# Antibody Fv swaps against a peptidyl-tRNA hydrolase

The target was peptidyl-tRNA hydrolase from Methanopyrus kandleri.

Target sequence: MYKQVIVVRGDLKLSRGKLAAQVAHASLGAFLRAKESGAPVEEWLREGQKKVVLKCKDKEELLELHELAKRRGLPSFLVRDAGLTELEPGTVTCLGIGPEREEEIDRVTGDLPLLR

Starting Fv: VH: QVQLVQSGAEVKKPGASVKVSCKASGYTQSFGYMNWMRQAPGQGLEWMGWIKIISGRTKYADKFQGRVTFTLDTSISTAYMELSRLRSDDTAVYYCAREGDSDDGGLYWGQGTLVTVSS VL: DVVMTQSPLSLPVTLGQPASISCRSSQSLLQSKGDYGLHWYLQKPGQSPQLLIYKASNRFSGVPDRFSGSGSGTDFTLKISRVEAEDVGVYYCMQDLQLSLTFGQGTKLEIK

Backbone model:
């Protein structure tokens, strides 16, 4: 089974539309990185492109997750939104990871709660 | 140079709790997992769980769920493992271990802390 | 959880002779990067475990070249080409493919 995970920051106040756009950006960016690296994108597409949106605490946790994903060789993409710049250098909004085997993704994000 | 330095040996009675500290130094990155293991006398290594260094999120092995708590004090770069309702079969050397800054896949281990549980 | 099985559990060896330790996992340890989440540690008497071989076949810095690791999938081997007195201790394989780390039972190497 394959999935893609998108992690959003719980400390940001984003409108529904802006959040949806950021998630879409993370998903596409991570897919492109996965395709470039030879990750199992065809398997994920064949299974229906399972996506899970999770929530982390803050920017520091998001960046930690990004580093852990990179260390495990997982395709990942960190989204930066220039219109959300209240904290410098903190423009990051969300992180896409995968697609990859669920077991591999879970090593990085398996302890995170779902975004409601 | 990466080091993990643990608190000293402890003697406890059954039913008590113990809290072992593990101070990290020499790391340039602060992300990753601090693992806790134990080794009973003459026995092999047993994984107890981990704590994520930045987020403080934890996972405990099923055997220890409900009796063990991992915490962090990031101001002094120290992790803690607390084991409650001690039994004589909890007598072991307890280790903290975490990955280094390089991606060579190995763990750096603390020196170990002997916890003796006896009446 | 991934079950790790070592053999032999006791390994008496004559100084200068080769030694070989086997480790088998209950599932493939292949990672998405193409390497293996399998590592070998030596615990010398009275010491904490120290890394010998990481990702199945890579010697850790400072480890003598008489130590080598090999294997793939579920079957891995640690070899010592010529055992020296300082090699005495318990050898463990460990997997980190899963979030829950698991160890083999240990192989006690002794000079006979």
């Amino acid at each position: 089974m394959y999935k893609q995970v998108i992690v959003v920051r719980g400390d940001l106040k984003l409108s529904r539309g802006k959040l949806a756009a950021q998630v879409a950006h993370a998903s596409l960016g991570a897919f492109l990185r996965a395709k470039e690296s030879g990750a199992p994108v065809e398997e994920w597409l064949r299974e229906g492109q399972k996506k899970v949106v999770l929530k982390c605490k803050d920017k520091e946790e998001l960046l930690e997750l990004h580093e852990l994903a990179k260390r495990r060789g997982l395709p990942s993409f960190l989204v930066r939104d220039a219109g959300l710049t209240e904290l410098e250098p903190g423009t990051v909004t969300c992180l896409g990871i995968g697609p990859e085997r669920e077991e591999e993704i879970d090593r990085v994000t398996g302890d995170l709660p779902l975004l409601r | 140079q990466v080091q993990l330095v643990q608190s000293g040996a402890e003697v406890k009675k059954p039913g008590a709790s113990v809290k072992v500290s593990c101070k990290a130094s020499g790391y340039t990155q602060s992300f990753g997992y601090m693992n806790w293991m134990r080794q009973a006398p003459g026995q092999g290594l047993e994984w107890m769980g981990w704590i994520k260094i930045i987020s403080g999120r934890t996972k405990y092995a099923d055997k220890f769920q409900g009796r063990v708590t991992f915490t962090l004090d990031t101001s002094i770069s120290t992790a803690y493992m607390e084991l409650s309702r001690l039994r004589s079969d909890d007598t072991a050397v307890y280790y903290c271990a975490r990955e280094g800054d390089s991606d060579d896949g190995g763990l750096y281990w603390g020196q170990g802390t002997l916890v003796t549980v006896s009446s | 959880d991934v079950v790790m099985t070592q053999s032999p559990l006791s390994l008496p060896v004559t100084l200068g002779q080769p030694a070989s330790i086997s480790c088998r996992s209950s599932q493939s340890l292949l990672q998405s990067k193409g390497d293996y989440g399998l590592h070998w540690y030596l615990q010398k008497p009275g010491q904490s475990p120290q890394l010998l071989i990481y990702k199945a076949s890579n010697r850790f810095s400072g480890v003598p070249d008489r130590f080598s690791g090999s294997g793939s999938g579920t079957d891995f081997t640690l070899k010592i080409s010529r055992v020296e007195a300082e090699d005495v201790g318990v050898y463990y394989c460990m997997q980190d493919l899963q979030l829950s780390l698991t160890f083999g039972q240990g192989t006690k190497l002794e000079i006979k």

All structures, and every verdict on whether a swap helped, hurt or left binding unchanged, were computed rather than measured.

## CDR-H1 and the E60–R72 helix

Trial 1 made the swap H:F31I in CDR-H1 (H: and L: mark the binder's heavy and light chains, target residues have no prefix, and each chain is numbered sequentially). The model rated the result more likely to bind than the start. The starting Fv had no reliable placement on the target, whereas H:I31 now rested against E64, E67 and R71, along one face of a helix. A compact, branched side chain may have fitted the aliphatic stems of these charged residues more easily than a ring. This design became the reference, the best so far and the base for further swaps.

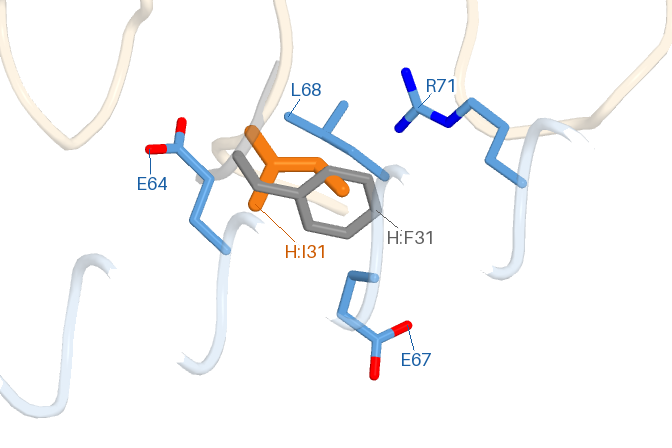
H:F31I beside target E64, E67, L68 and R71, with the old side chain in gray, the new one in orange and target residues in blue. Only one of the repeated predictions is pictured each time, with dashes for its possible hydrogen bonds; the text goes by what most predictions agree on, which may be fewer bonds.

## CDR-H2 and CDR-L1

Trial 2 combined H:I54L + L:Q31M, in CDR-H2 and CDR-L1 respectively, and predicted binding became more likely. Both new residues repeated the old contacts: H:L54 lay against E60 and E64 with a backbone hydrogen bond to E64, and L:M31 lay against E104 on a second helix. Nearby, H:S55 gained a hydrogen bond to E64 and H:R57 settled against E61, while L:S32 left E100. The gain may have come from these neighbouring adjustments, though this trial could not apportion it between the swaps. Both entered the reference.

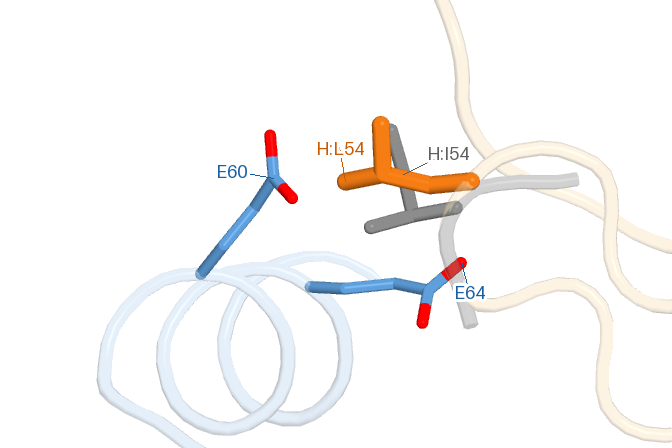
H:I54L with target E60 and E64.

Trial 3 applied the reversion L:M31Q, which left the design far less likely to bind, by the model. Methionine had leaned on E104; with glutamine, the Fv could not be placed with confidence. The less polar methionine may have suited the stem of E104 better. Yet glutamine had made that same contact alongside H:I54, so the need for methionine seemed to depend on the rest of the sequence. L:M31 stayed.

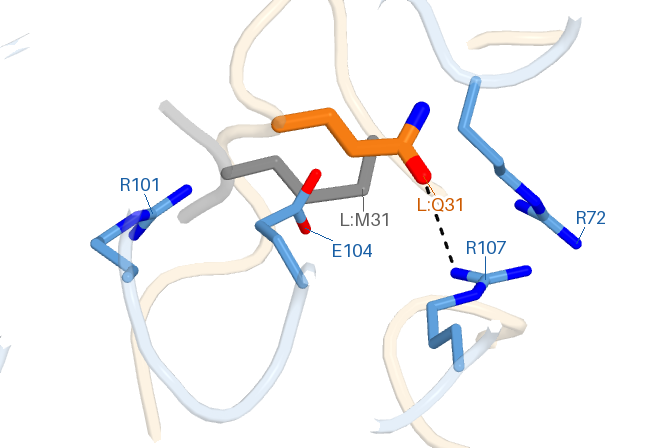
L:M31Q with target R72, R101, E104 and R107.

## Heavy-chain contacts with R71 and D111

In trial 4, H:Q29S shortened a CDR-H1 side chain, and the modelled likelihood of binding fell sharply. H:Q29 had hydrogen-bonded to R71, and the variant had no dependable binding geometry. Serine can also form hydrogen bonds, but probably lacked the reach here. The swap was dropped.

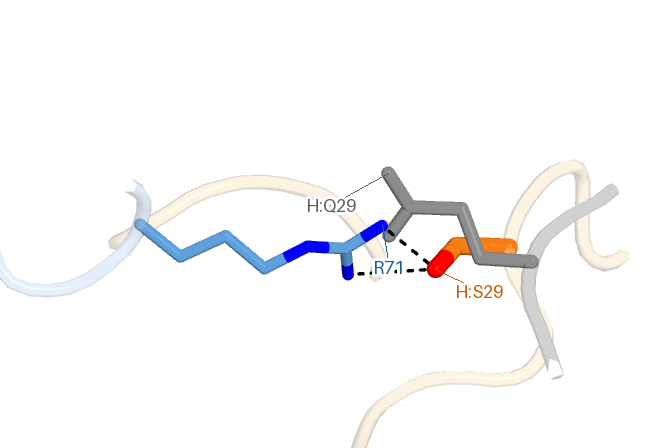
H:Q29S with target R71.

Trial 5 tested H:Q29S + H:I31F + H:K52R. This design was computed to be much less likely to bind than the reference, and was discarded. Besides the bond from H:Q29 to R71, the reference had H:I31 against E64, E67, L68 and R71, while H:K52 in CDR-H2 bonded to the V108 backbone and formed a salt bridge with D111. No trustworthy complex emerged after the swaps. Since H:Q29S had done comparable harm alone, the result said little about the other two.

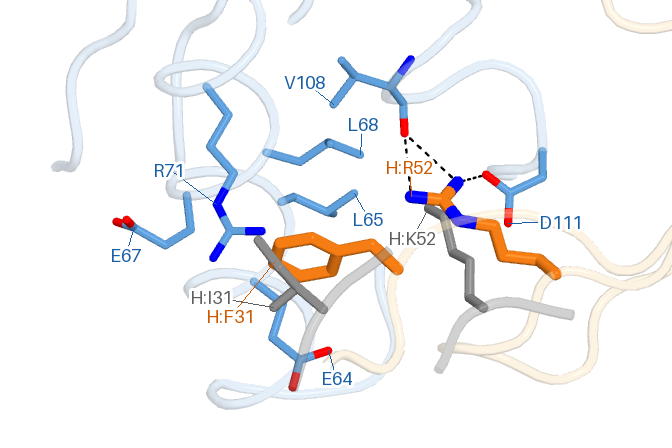
H:I31F + H:K52R with target E64, L65, E67, L68, R71, V108 and D111.

Trial 6 took H:I31F + H:K52R with H:Q29 intact, and the model again found binding far less likely. The helix packing of H:I31 and the links from H:K52 to V108 and D111 gave way to an uncertain placement. Both replacements were bulkier and may not have fitted the loops as arranged in this reference, but their effects were not separated. Neither was kept.

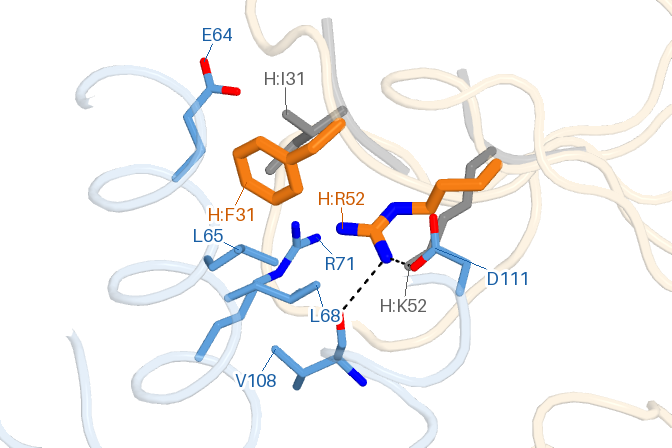
H:I31F + H:K52R, with the old binder laid onto the new pose, near target E64, L65, L68, R71, V108 and D111.

## Position 31 of each chain

Trial 7 introduced L:M31K, making the design far less likely to bind in the prediction. Lysine might have been expected to pair with E104, where methionine had packed, but the Fv lost its defined position instead. Together with the glutamine result, this suggested that the site favored nonpolar packing over a polar or charged tip in this background. The reference was unchanged.

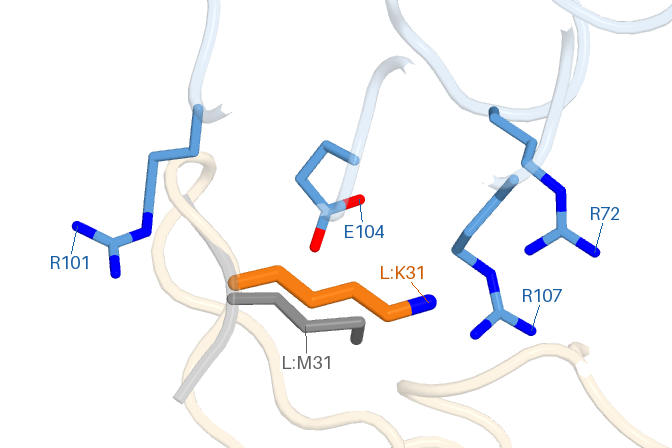
L:M31K with target R72, R101, E104 and R107.

Trial 8 put the same residue in the heavy chain, as H:I31K. The computed chance of binding dropped steeply. Isoleucine had covered E64, E67, L68 and R71, and lysine yielded no convincing complex. Despite its glutamates, this patch probably acted as a greasy surface made of L68 and side-chain stems, and R71 could also have repelled a positive charge. H:I31 remained.

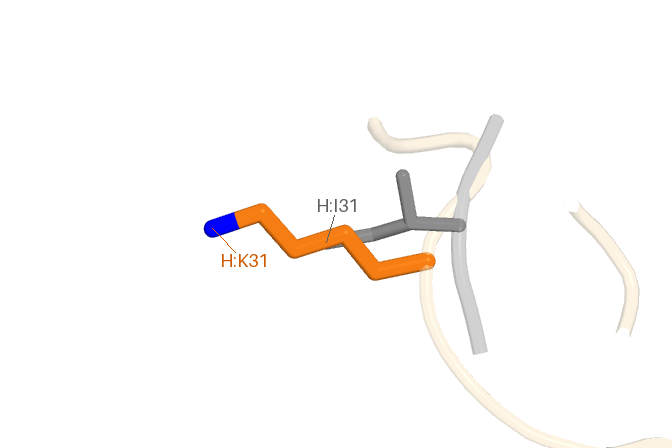
H:I31K, with the old binder laid onto the new pose and no target residue near enough to draw.

## CDR-H2 and the E60, E61 and E64 patch

Trial 9 joined H:K52R + H:S55Y + H:G100Q, which the model judged much less likely to bind. In the reference, H:K52 held V108 and D111, H:S55 sat against E61 and hydrogen-bonded to E64, and H:G100 in CDR-H3 only grazed R71. The variant had no settled orientation. Every swap added bulk, so crowding was plausible, but no single one could be blamed. All were set aside.

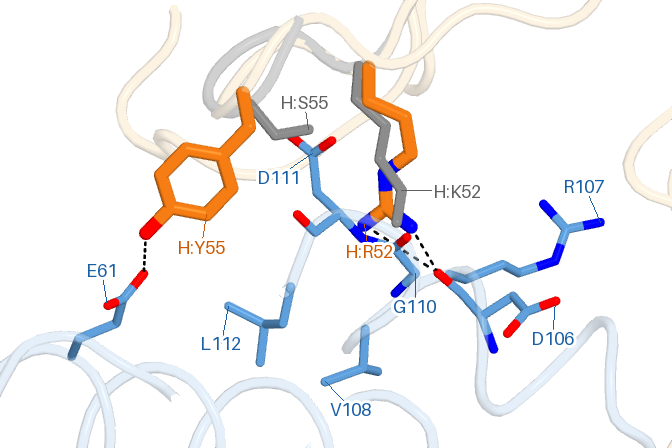
H:K52R + H:S55Y, with the old binder laid onto the new pose, near target residues including E61, R107, V108, D111 and L112.

With H:L54N in trial 10, predicted binding became far less likely. Leucine had lain along E60 and E64, its backbone bonded to E64, whereas the asparagine variant could not be reliably positioned. Asparagine is similar in size and offers the same backbone groups, so lost hydrophobic surface was the likelier cause, consistent with isoleucine having made the same contacts earlier. The reference kept H:L54.

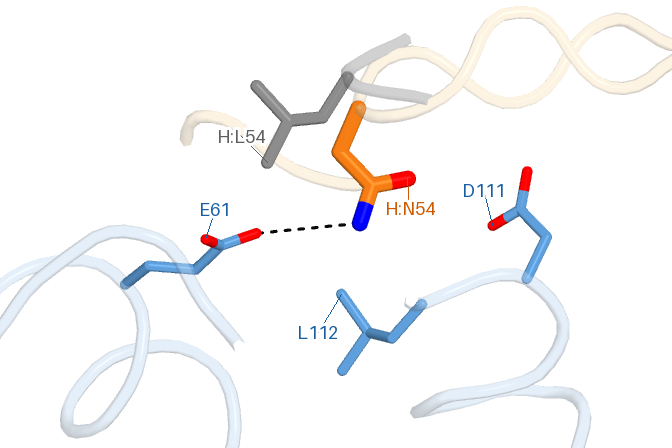
H:L54N, with the old binder laid onto the new pose, near target E61, D111 and L112.

## Around the E103–V108 helix

Trial 11 paired H:Y33E + L:K33N, in CDR-H1 and CDR-L1. By the model, the design was less likely to bind. H:Y33 had hydrogen-bonded to the R107 backbone, and H:E33 formed a salt bridge with that residue's side chain instead. L:K33 had packed against G73, while L:N33 merely brushed R72 and G73. Elsewhere, the hydrogen bonds from H:K52 to V108 and H:L54 to E64 disappeared, H:I31 traded packing on E64 for a backbone bond, and H:L54 and H:R57 picked up E61 and D111, respectively. The new contacts apparently did not repay those lost, and the pair was not carried forward.

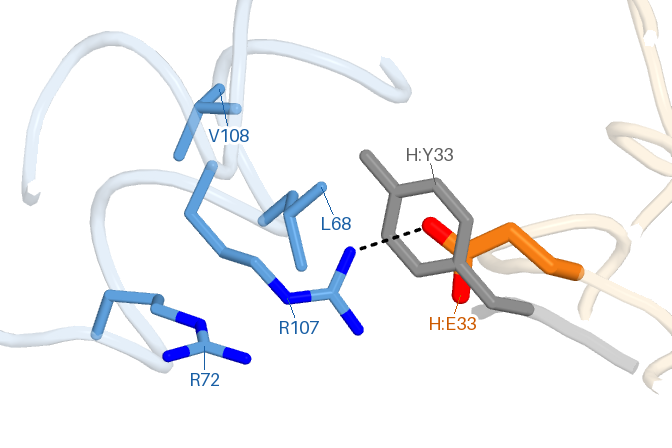
H:Y33E with target L68, R72, R107 and V108.

Trial 12 made L:Q98H in CDR-L3, raising the modelled likelihood of binding. Glutamine had made no lasting contact, but histidine rested on E103. L:S32 also gained a hydrogen bond to E104 and H:K52 reached L68, while L:L99 lost its contact with R107. The flat imidazole ring may have offered E103 a firmer surface than a flexible amide side chain could. This became the reference.

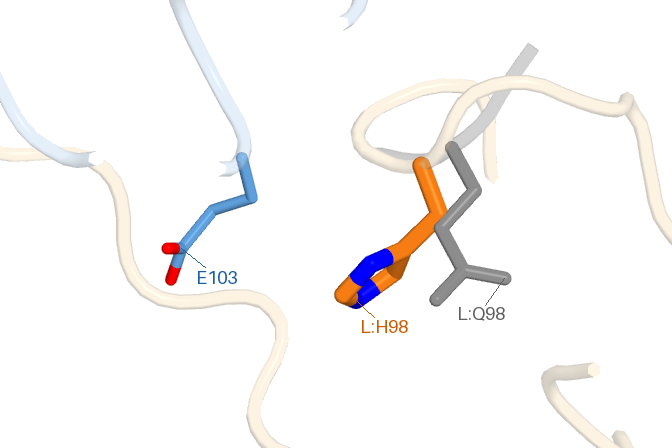
L:Q98H with target E103.

## CDR-H3 and neighbouring loops

After H:G105E in trial 13, the model rated the design about as likely to bind as the reference. Neither glycine nor glutamate at this CDR-H3 position touched the target consistently. Other contacts shifted: L:L30 and L:L97 gained backbone bonds to R101 and R107, respectively, and L:L99 met R72, while H:K52 left L68, L:M31 left E104 and L:D96 lost its backbone bond to R107. These changes may have roughly cancelled. The reference retained glycine.

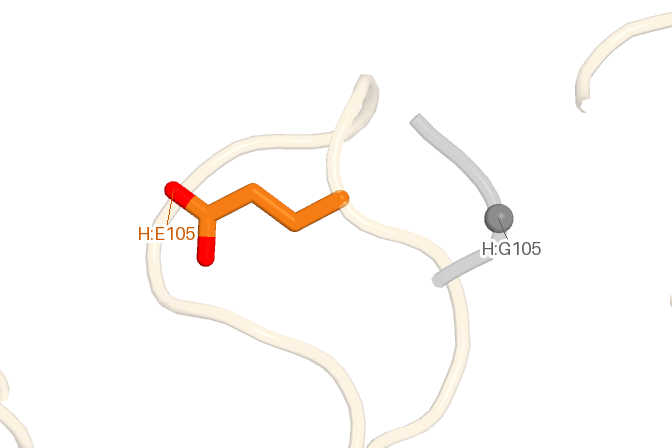
H:G105E, with the old binder laid onto the new pose and no target residue near enough to draw.

Trial 14 brought together H:L54H + H:D101W + L:D96W, and binding was computed to be far less likely. The old residues had supplied packing on E60 and E64 (H:L54), a salt bridge with R71 (H:D101) and a backbone bond to R107 (L:D96). No credible arrangement survived their replacement. Exchanging small acids near arginines for large indoles could have cost both fit and charge complementarity, though the histidine might equally have been responsible. The swaps were rejected.

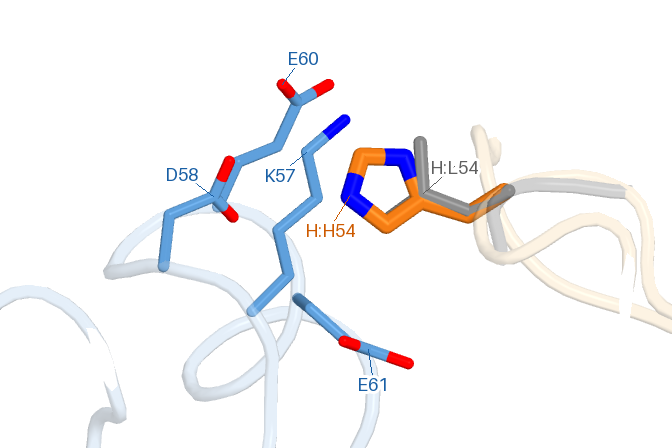
H:L54H, with the old binder laid onto the new pose, near target K57, D58, E60 and E61.

## CDR-H1 and CDR-H2 along the E60–R72 helix

Trial 15 tested H:S30P + H:I31F + H:K52R, and the model found it more likely to bind than the reference. Neither H:S30 nor H:P30 had a persistent target contact. H:F31 covered E67, L68 and R71 as isoleucine had, without the backbone bond to R71. H:K52 had engaged L68, V108 and D111, but H:R52 formed salt bridges with E61 and E64 and packed against E64, a role suited to arginine's broad, charged tip. H:S55 also gained a backbone bond to K57.

The same H:I31F + H:K52R pair had fared very poorly in trial 6, which lacked both H:P30 and L:H98. Proline may have restrained CDR-H1 in a shape that accommodated the larger residues, or L:H98 may have steadied the complex; the contacts did not settle this. All three swaps were kept.

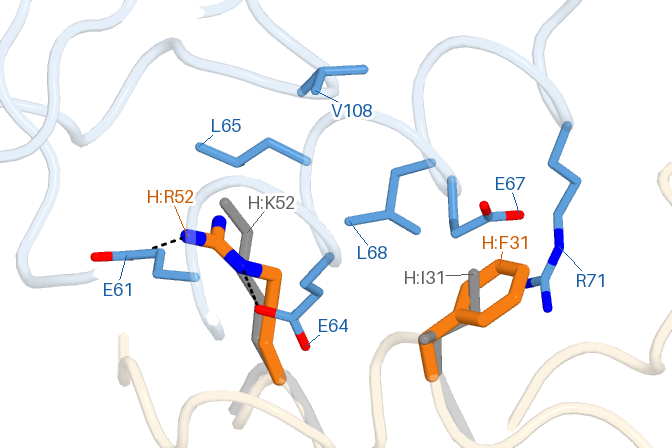
H:I31F + H:K52R with target E61, E64, L65, E67, L68, R71 and V108.

## The whole interface

The trial 15 design was the best overall. It carried H:S30P + H:K52R + H:I54L + L:Q31M + L:Q98H, with H:F31 restored. By the model it was far more likely to bind than the start, although confidence in its interface was only moderate.

Final Fv: VH: QVQLVQSGAEVKKPGASVKVSCKASGYTQPFGYMNWMRQAPGQGLEWMGWIRILSGRTKYADKFQGRVTFTLDTSISTAYMELSRLRSDDTAVYYCAREGDSDDGGLYWGQGTLVTVSS VL: DVVMTQSPLSLPVTLGQPASISCRSSQSLLMSKGDYGLHWYLQKPGQSPQLLIYKASNRFSGVPDRFSGSGSGTDFTLKISRVEAEDVGVYYCMQDLHLSLTFGQGTKLEIK

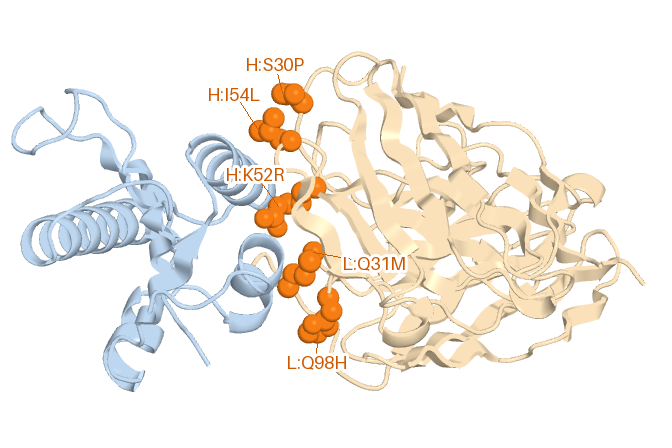
The final complex, with the target in pale blue, the binder in pale orange and side chains that differ from the start as orange spheres.

On the E60–R72 helix, the predictions favored nonpolar packing flanked by polar partners. That meant leucine at H:54 against E60 and E64, and isoleucine or, in a suitable background, phenylalanine at H:31 over E67, L68 and R71. At the acidic end, H:R52 and H:R57 supplied positive charge and H:S55 supplied hydrogen bonds. At the basic end, H:E99 paired with R71 and R72, and the long amide of H:Q29 reached R71.

Around the E103–V108 helix, they favored methionine at L:31 on E104 and histidine at L:98 on E103, with H:Y33 and the backbone of L:D96 and L:L97 hydrogen-bonding to R107. H:W50 and H:K59 met D111 in the following loop, although these, like H:R57 and H:E99, were never varied.

The predictions disfavored lysine at either position 31, glutamine at L:31 alongside H:L54, asparagine at H:54 and serine at H:29, as well as the bulky combinations of trials 9 and 14. A nearby glutamate was not sufficient reason to replace a nonpolar side chain with a positive one. The preference for H:F31 with H:R52 appeared only alongside H:P30 and L:H98, so the predictions supported keeping those residues together.